# Mutating a minibinder against a bacterial bAvd-like protein

How does a small protein cover an oily surface that is bordered by charges? That is the problem posed by this target, a bacterial bAvd-like domain-containing protein. Its mostly helical site displays leucines and aromatic rings among lysines and acidic residues. Burying nonpolar surface is generally favorable, but taking water away from a charge is costly unless a suitable partner replaces it.

The target sequence, possibly one domain of the full protein: MALYYHLPVYKASYDLLLAIFLLTKNFSREYKYTIGEDLKKTAAEMILNIYRANSAAAKKEIIQKARENLEVIRLYTRLLKDLKQISAEKLIQVNELIESVSRQTAGWQNSSK

The starting binder, a helical design of 79 residues: SEEIREIYEEFKEIIKDFEPKDREALLNAFKGYVGATIYADPENKEKYLEELRERVEQFRELAEDAPEDAEMFARIFFN

Folding the sequences together gives this model.
Amino acid sequence: MALYYHLPVYKASYDLLLAIFLLTKNFSREYKYTIGEDLKKTAAEMILNIYRANSAAAKKEIIQKARENLEVIRLYTRLLKDLKQISAEKLIQVNELIESVSRQTAGWQNSSK
Amino acid sequence: SEEIREIYEEFKEIIKDFEPKDREALLNAFKGYVGATIYADPENKEKYLEELRERVEQFRELAEDAPEDAEMFARIFFN
Repeated sequence: MALYYHLPVYKASYDLLLAIFLLTKNFSREYKYTIGEDLKKTAAEMILNIYRANSAAAKKEIIQKARENLEVIRLYTRLLKDLKQISAEKLIQVNELIESVSRQTAGWQNSSK
Repeated sequence: SEEIREIYEEFKEIIKDFEPKDREALLNAFKGYVGATIYADPENKEKYLEELRERVEQFRELAEDAPEDAEMFARIFFN
């Protein structure tokens, strides 16, 4: 069984998922159980798609689903900044993690069947 | 090394009240990370230790402030 925790895409996904959970833990009740929960659920779906792609012979379409999840995450984090629920500085930090996952999944997708 | 052991014991304390399967998965992931980074590429050991320490500190914050979220995170990523 391959040890996938060291792979760049898993490392980048871990950092993004942890950042999302840290971000949402301090939301007010109004946002925590709406946008906050949707953000966490979308990140969970992204991780699941990455796992499925890792074990699939034909990976491209599954990686595309993970990349679509990532774009929803990007949209939600920008919305949270616009609603003043996260700072511009926090948005920049989260965007760097989003871009890391984007680069890793794009490279993986391009090298896949 | 003594530094890796100290971080590992700290991590064990953070997750001590998690369900047994989540604890086992997290401890195995910790060991896997150390093996795949520090032991496989010791030239970059200090960089990997700093990254590991940062991740453990961030996870501690989540576990202290939102323990149910911390367990959910673990189940998502390691199961």

Every structure and binding effect described here is a computational prediction, not a measurement. Each candidate is made from the best design so far, called the template, and compared with it. All mutations are in the binder.

## Candidate 1: A36->S + M72->E

Binder A36, in helix 2, rests against target H6, while binder M72, in helix 4, touches target F21. The pair of mutations is predicted to stabilize the complex, and both enter the template.

The serine adds a hydrogen bond to H6. The glutamate still touches F21 and forms a salt bridge with target K40, despite the like charge of target E37 nearby. Binder Y33 also gains contact with target Y5. Either new polar interaction could explain the gain, and their contributions cannot be separated.

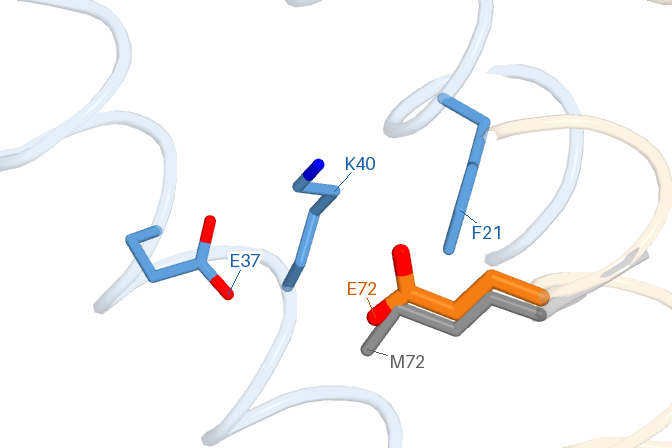
M72->E, with the old side chain in gray, the new one in orange and target F21, E37 and K40 in blue. Dashes in these pictures mark polar contacts in a single prediction; a bond that most other predictions lack is treated as absent in the text.

## Candidate 2: E61->I

In helix 3, binder E61 lies against target L22 and K25 and forms a salt bridge with the lysine. Isoleucine scores below the template. It keeps the L22 contact but loses K25, suggesting that a more hydrophobic side chain does not repay the loss of the charge pair.

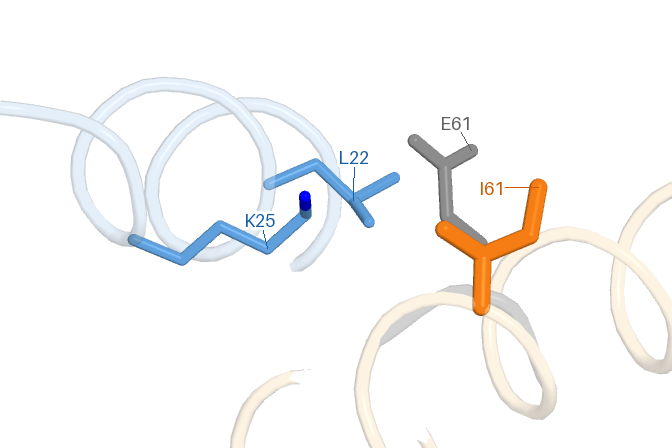
E61->I beside target L22 and K25.

## Candidate 3: A66->D

Binder A66 sits in a loop and only grazes target K25. With aspartate here, predicted binding is reduced. The new side chain makes no lasting contact with the target, so a nearby lysine does not guarantee a salt bridge. The contacts offer little further explanation.

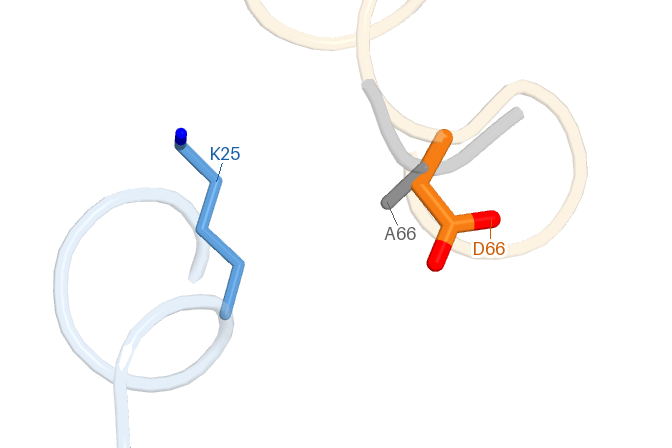
A66->D with target K25.

## Candidate 4: E19->P

Binder E19 is a loop residue with no persistent target contact. Predicted binding is essentially unchanged, and the template keeps its glutamate. Proline does not engage the target either, and the loop apparently tolerates its more restricted backbone.

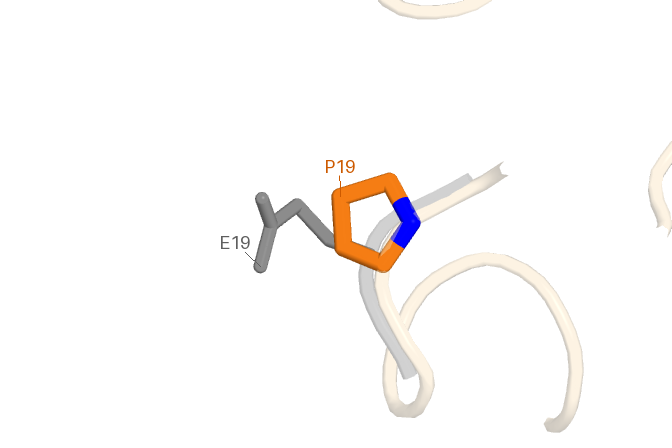
E19->P, with no target residue close enough to draw.

## Candidate 5: E61->R

This mutation reverses the charge of binder E61, which touches target L22 and pairs with target K25. The candidate comes out far behind in the prediction.

Arginine only brushes L22, the salt bridge is gone, and binder Y33 loses target Y5. Taken with the isoleucine result, this suggests an electrostatic preference: removing the negative charge beside K25 costs something, and substituting a positive one costs more.

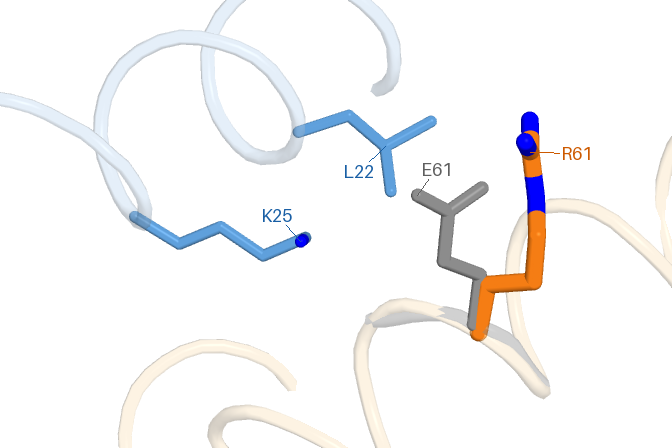
E61->R beside target L22 and K25.

## Candidate 6: I76->Y

Binder I76, in helix 4, nestles among target L17, F21, A44 and I47. Tyrosine is expected to reduce affinity. It retains F21 and A44 but gives up L17 and I47, and a salt bridge gained between binder D69 and target K32 does not make up the difference. A long, flat ring probably fits this nonpolar patch less well than a compact, branched chain.

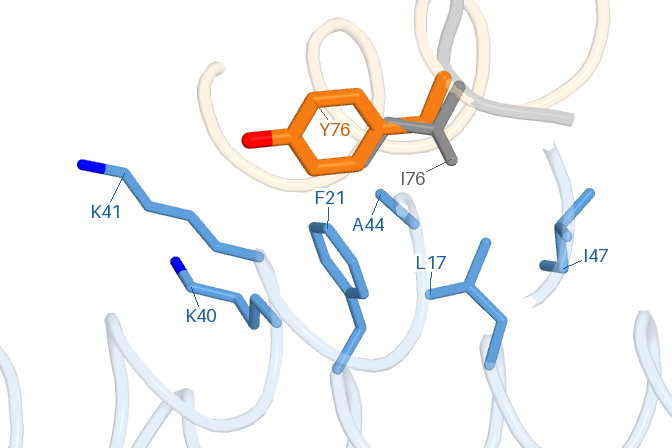
I76->Y among target L17, F21, K40, K41, A44 and I47.

## Candidate 7: D69->F + F73->N

Both positions are in helix 4. Binder D69 touches target F21 and pairs with target K40, while binder F73 contacts target Y14, L17, L18 and F21. Together the mutations are predicted to destabilize the complex severely.

The binder can no longer be placed with confidence, so its new contacts are unknown. Removing a salt bridge and putting a polar amide into a hydrophobic cluster are both plausible causes.

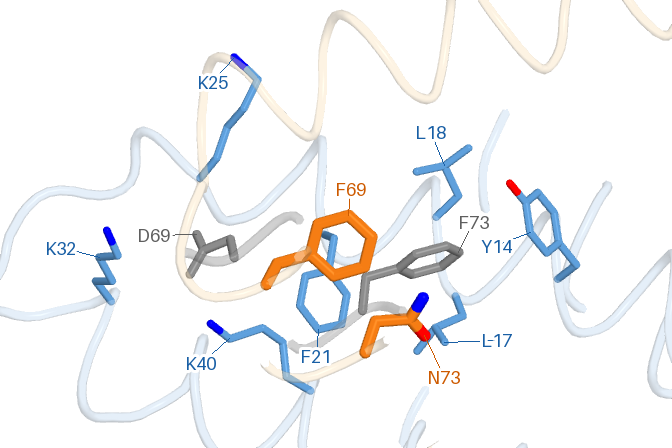
D69->F + F73->N laid onto the earlier design's pose, with target Y14, L17, L18, F21, K25, K32 and K40.

## Candidate 8: F73->A

Here binder F73 changes alone, losing the ring that meets target Y14, L17, L18 and F21. The candidate scores far below the template, again without a reliable binding arrangement.

A methyl group cannot span those residues, so F73 is likely a central hydrophobic anchor. Its loss could be enough to explain the previous result, although that does not show that D69->F is harmless.

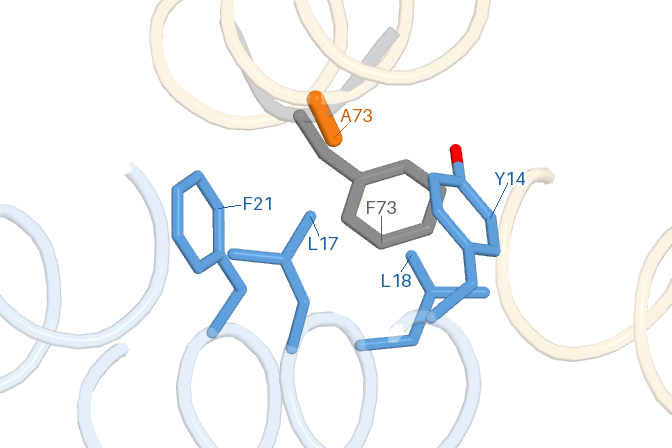
F73->A with target Y14, L17, L18 and F21.

## Candidate 9: F30->Y + I76->W

Binder F30, in helix 2, has only marginal contact with target Y5, whereas binder I76 sits against target L17, F21, A44 and I47. Predicted binding is reduced.

The tyrosine finds no regular partner, and the tryptophan touches target K41 and A44, leaving the rest of the patch. Contacts from binder Y33 to target Y5 and from binder Q58 to target L18 also disappear. The result agrees with a poor fit for large rings at position 76, though F30->Y may contribute.

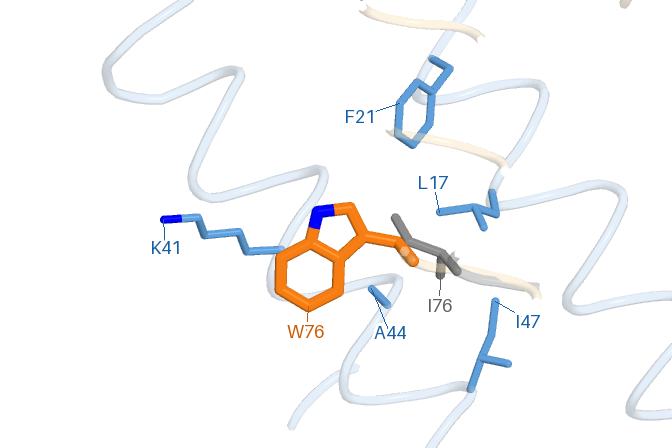
I76->W among target L17, F21, K41, A44 and I47.

## Candidate 10: D65->W

Binder D65, in helix 3, lies against target K25 and, like binder E61, forms a salt bridge with it. Tryptophan is expected to reduce affinity sharply. No dependable model of the complex emerges, so the cause is uncertain: it could be the lost charge, the added bulk or both.

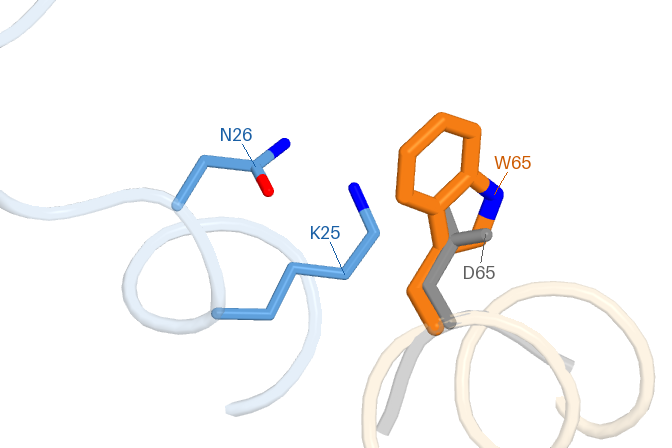
D65->W with target K25 and N26.

## Candidate 11: E61->L + F77->Y

Binder E61 contacts target L22 and pairs with K25. Binder F77, in helix 4, lies among target Y10, S13, Y14, L17 and I47. This candidate comes out behind in the prediction.

Leucine loses the salt bridge and scarcely reaches L22. Tyrosine keeps Y14, L17 and I47 and hydrogen-bonds to the backbone of Y10, while binder R55 now sits near the like charge of target K11. Because the other E61 replacements also lose ground, the missing acid is a likely cause, and the effect of F77->Y alone stays unknown.

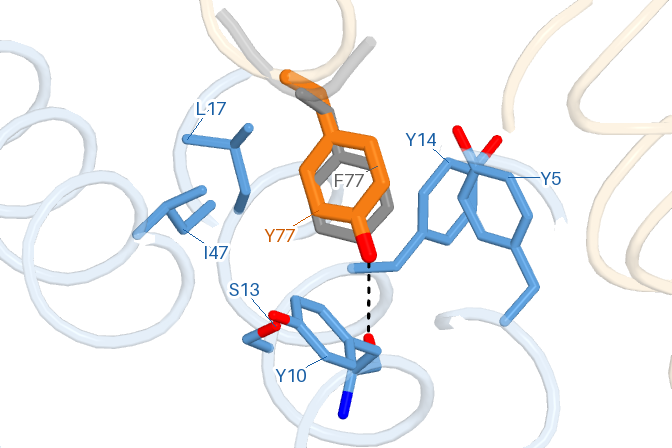
F77->Y among target Y5, Y10, S13, Y14, L17 and I47.

## Candidate 12: D22->Y

Binder D22, in helix 2, has no consistent contact with the target. Predicted binding is improved, and Y22 joins the template.

The tyrosine makes no stable target contact either. Elsewhere, binder Y33 loses target Y5, and binder E51 loses a salt bridge with target K11. These contacts do not explain the gain.

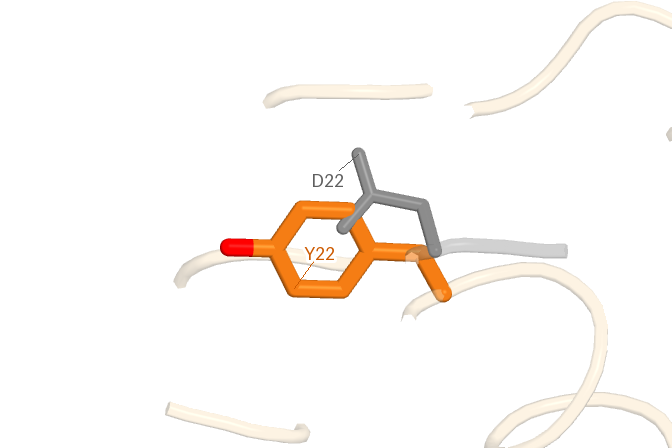
D22->Y, with no target residue within drawing distance.

## Candidate 13: R55->F

From helix 3, binder R55 leans on target Y14 and forms a salt bridge with target D15. Phenylalanine is predicted to destabilize the complex.

The ring touches target L18 instead, and the binder shifts. Binder E51 and L62 gain contacts, but binder D69, F73 and F77 lose target F21, Y14 and Y10, respectively. Arginine may help set the binder's position by combining a long stem for packing with a charged tip.

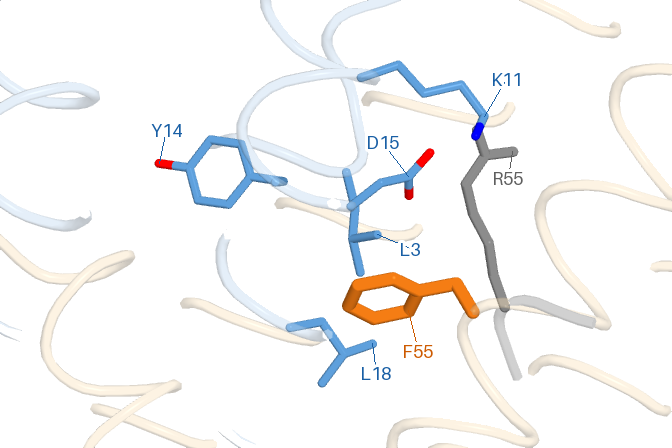
R55->F with target L3, K11, Y14, D15 and L18.

## Candidate 14: D69->N

In the current template, binder D69 touches target F21. Asparagine, similar in shape but neutral, scores below it. The F21 contact survives, so packing does not account for the loss. Since D69 pairs with target K32 or K40 in other models, weaker attraction to those lysines is a reasonable guess.

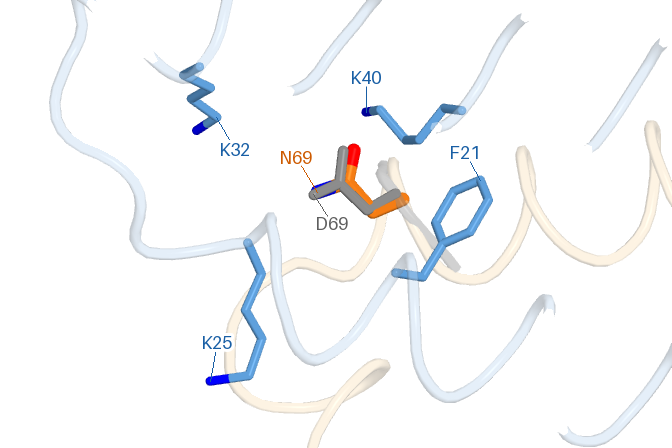
D69->N with target F21, K25, K32 and K40.

## Candidate 15: A29->S + L62->F

Binder A29, in helix 2, touches target Y5, and binder L62, in helix 3, touches target F21. Predicted binding is greatly reduced.

Serine keeps Y5, and phenylalanine spreads across target L18, F21 and L22. However, binder E61 loses its contacts with target L22 and K25, including the salt bridge. The larger ring may gain its contacts at its neighbor's expense, though a role for the serine cannot be excluded.

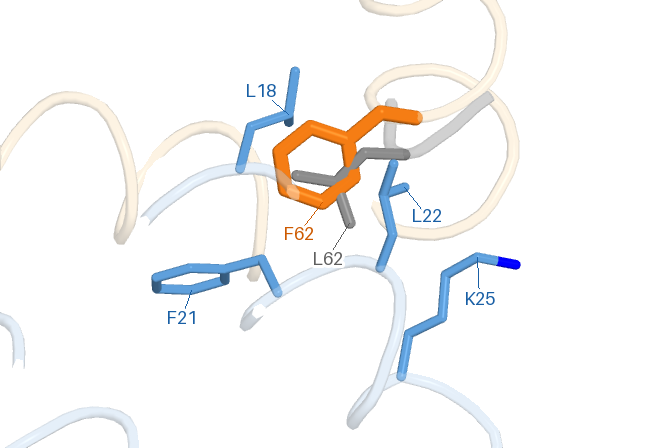
L62->F among target L18, F21, L22 and K25.

## Candidate 16: F78->V

Binder F78, near the end of helix 4, rests against target Y5 in this template. Valine is expected to enhance affinity greatly, and it is carried forward.

V78 itself has no sustained target contact. Instead, binder A29 gains a backbone hydrogen bond with target Y10, and binder Y33 now lies against target Y14 and hydrogen-bonds to target D15. Binder A29, D69 and F77 lose packing with target Y5, F21 and Y10, respectively. Removing the ring may let helix 2 settle more favorably against the target, which would make the benefit indirect.

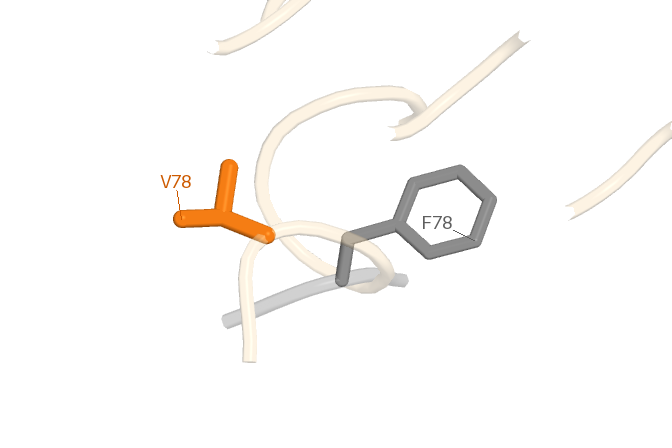
F78->V, with the old binder laid onto the new pose and no target residue near enough to draw.

## Candidate 17: E51->R + I76->V

Binder E51, in helix 3, pairs with target K11 in the new template, and binder I76 contacts target L17, F21, A44 and L48. The prediction puts this candidate behind.

Arginine pairs with target D15, while valine touches target L17, A44 and I47 but misses F21. Binder Y33 loses target Y14 and D15, and binder A29 trades its hydrogen bond for packing on target Y5 and Y14. Arginine may compete with Y33 for D15, or valine may be too short; neither mutation is tested alone.

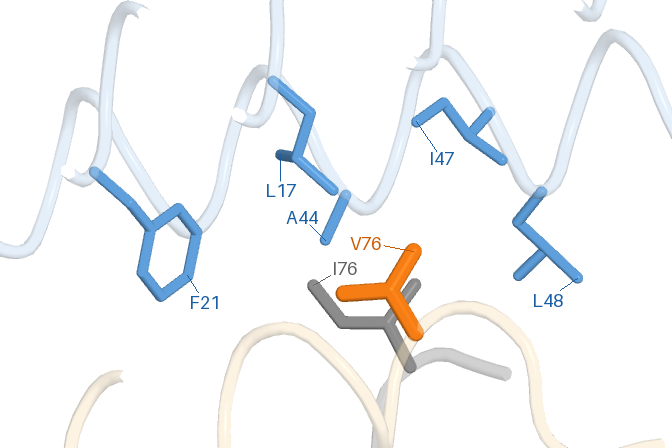
I76->V among target L17, F21, A44, I47 and L48.

## Candidate 18: Q58->V + E72->W

Binder Q58, in helix 3, touches target L18 and L22. Binder E72 contacts target F21 and pairs with K40, close to target E37. The double mutant scores far below the template.

Valine keeps both leucine contacts. Tryptophan touches target F21, E37, K40 and K41 but cannot form the salt bridge, and binder Y33 loses target Y14 and D15. Those losses plausibly outweigh the added contact, although valine, a relatively poor helix former, may share the blame.

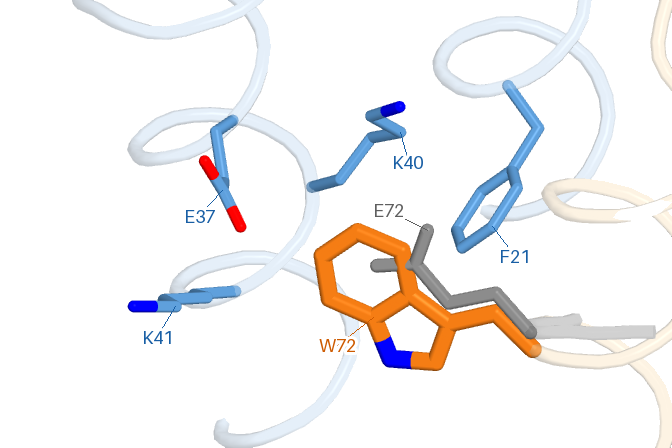
E72->W with target F21, E37, K40 and K41.

## Candidate 19: Y33->W

Binder Y33, in helix 2, lies against target K11, Y14 and D15 and hydrogen-bonds to D15. Predicted binding stays about the same, and the template keeps tyrosine.

Tryptophan preserves the K11 and Y14 contacts and the hydrogen bond. Binder A29 gains target Y14, while binder E51 approaches the like charge of D15. Both rings offer a flat face and a hydrogen-bond donor, which may make them interchangeable here.

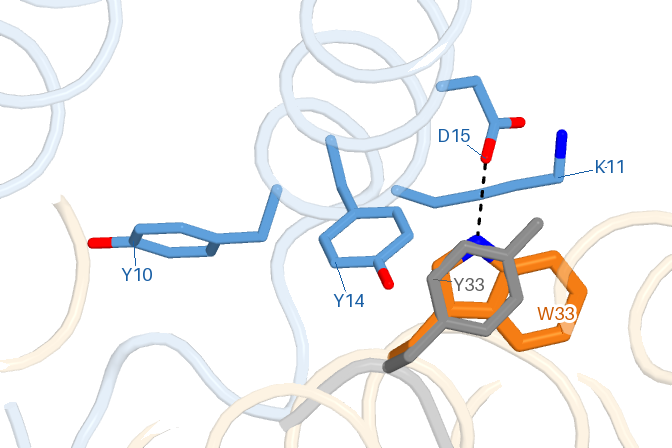
Y33->W with target Y10, K11, Y14 and D15.

## The final design: D22->Y + A36->S + M72->E + F78->V

Candidate 16 is the best overall. It scores far above the starting design, and its interface is predicted with confidence.

Its sequence: SEEIREIYEEFKEIIKDFEPKYREALLNAFKGYVGSTIYADPENKEKYLEELRERVEQFRELAEDAPEDAEEFARIFVN

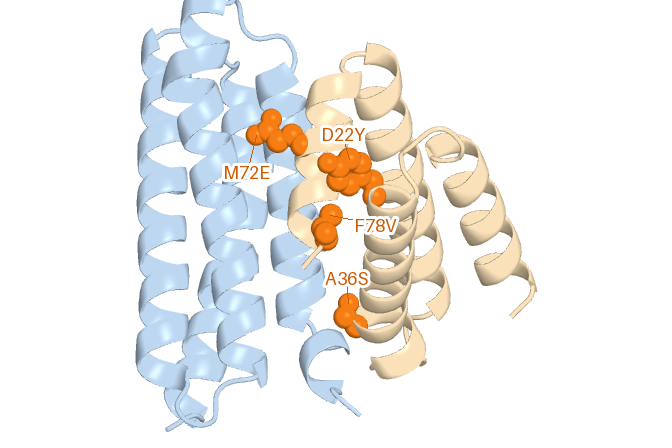
The whole final complex, with the target in pale blue, the binder in pale orange and the side chains that differ from the start as orange spheres.

## What this target wants from a binder

The predictions favor a closely fitted hydrophobic center. Binder F73, I76 and F77 cover the patch around target Y14, L17, L18, F21 and I47. Position 73 appears to need its large nonpolar ring, and position 76 does best with isoleucine among the residues tried.

Around that center, they favor complementary charges: acids at binder 61 and 65 for target K25, acids at 69 and 72 for the region of target K32 and K40, and arginine at 55 for target D15. Binder E51 also pairs with target K11, though its value is not tested alone. An aromatic hydrogen-bond donor suits position 33, and valine is strongly preferred to phenylalanine at 78. Tyrosine at 22 is favored for reasons the contacts do not reveal.

The predictions argue against cutting back F73, placing large rings at 76, and replacing the paired charges with neutral or opposite ones. Extra bulk at 62 or 72 also calls for caution, since in the double mutants it touches more of the target while salt bridges are lost.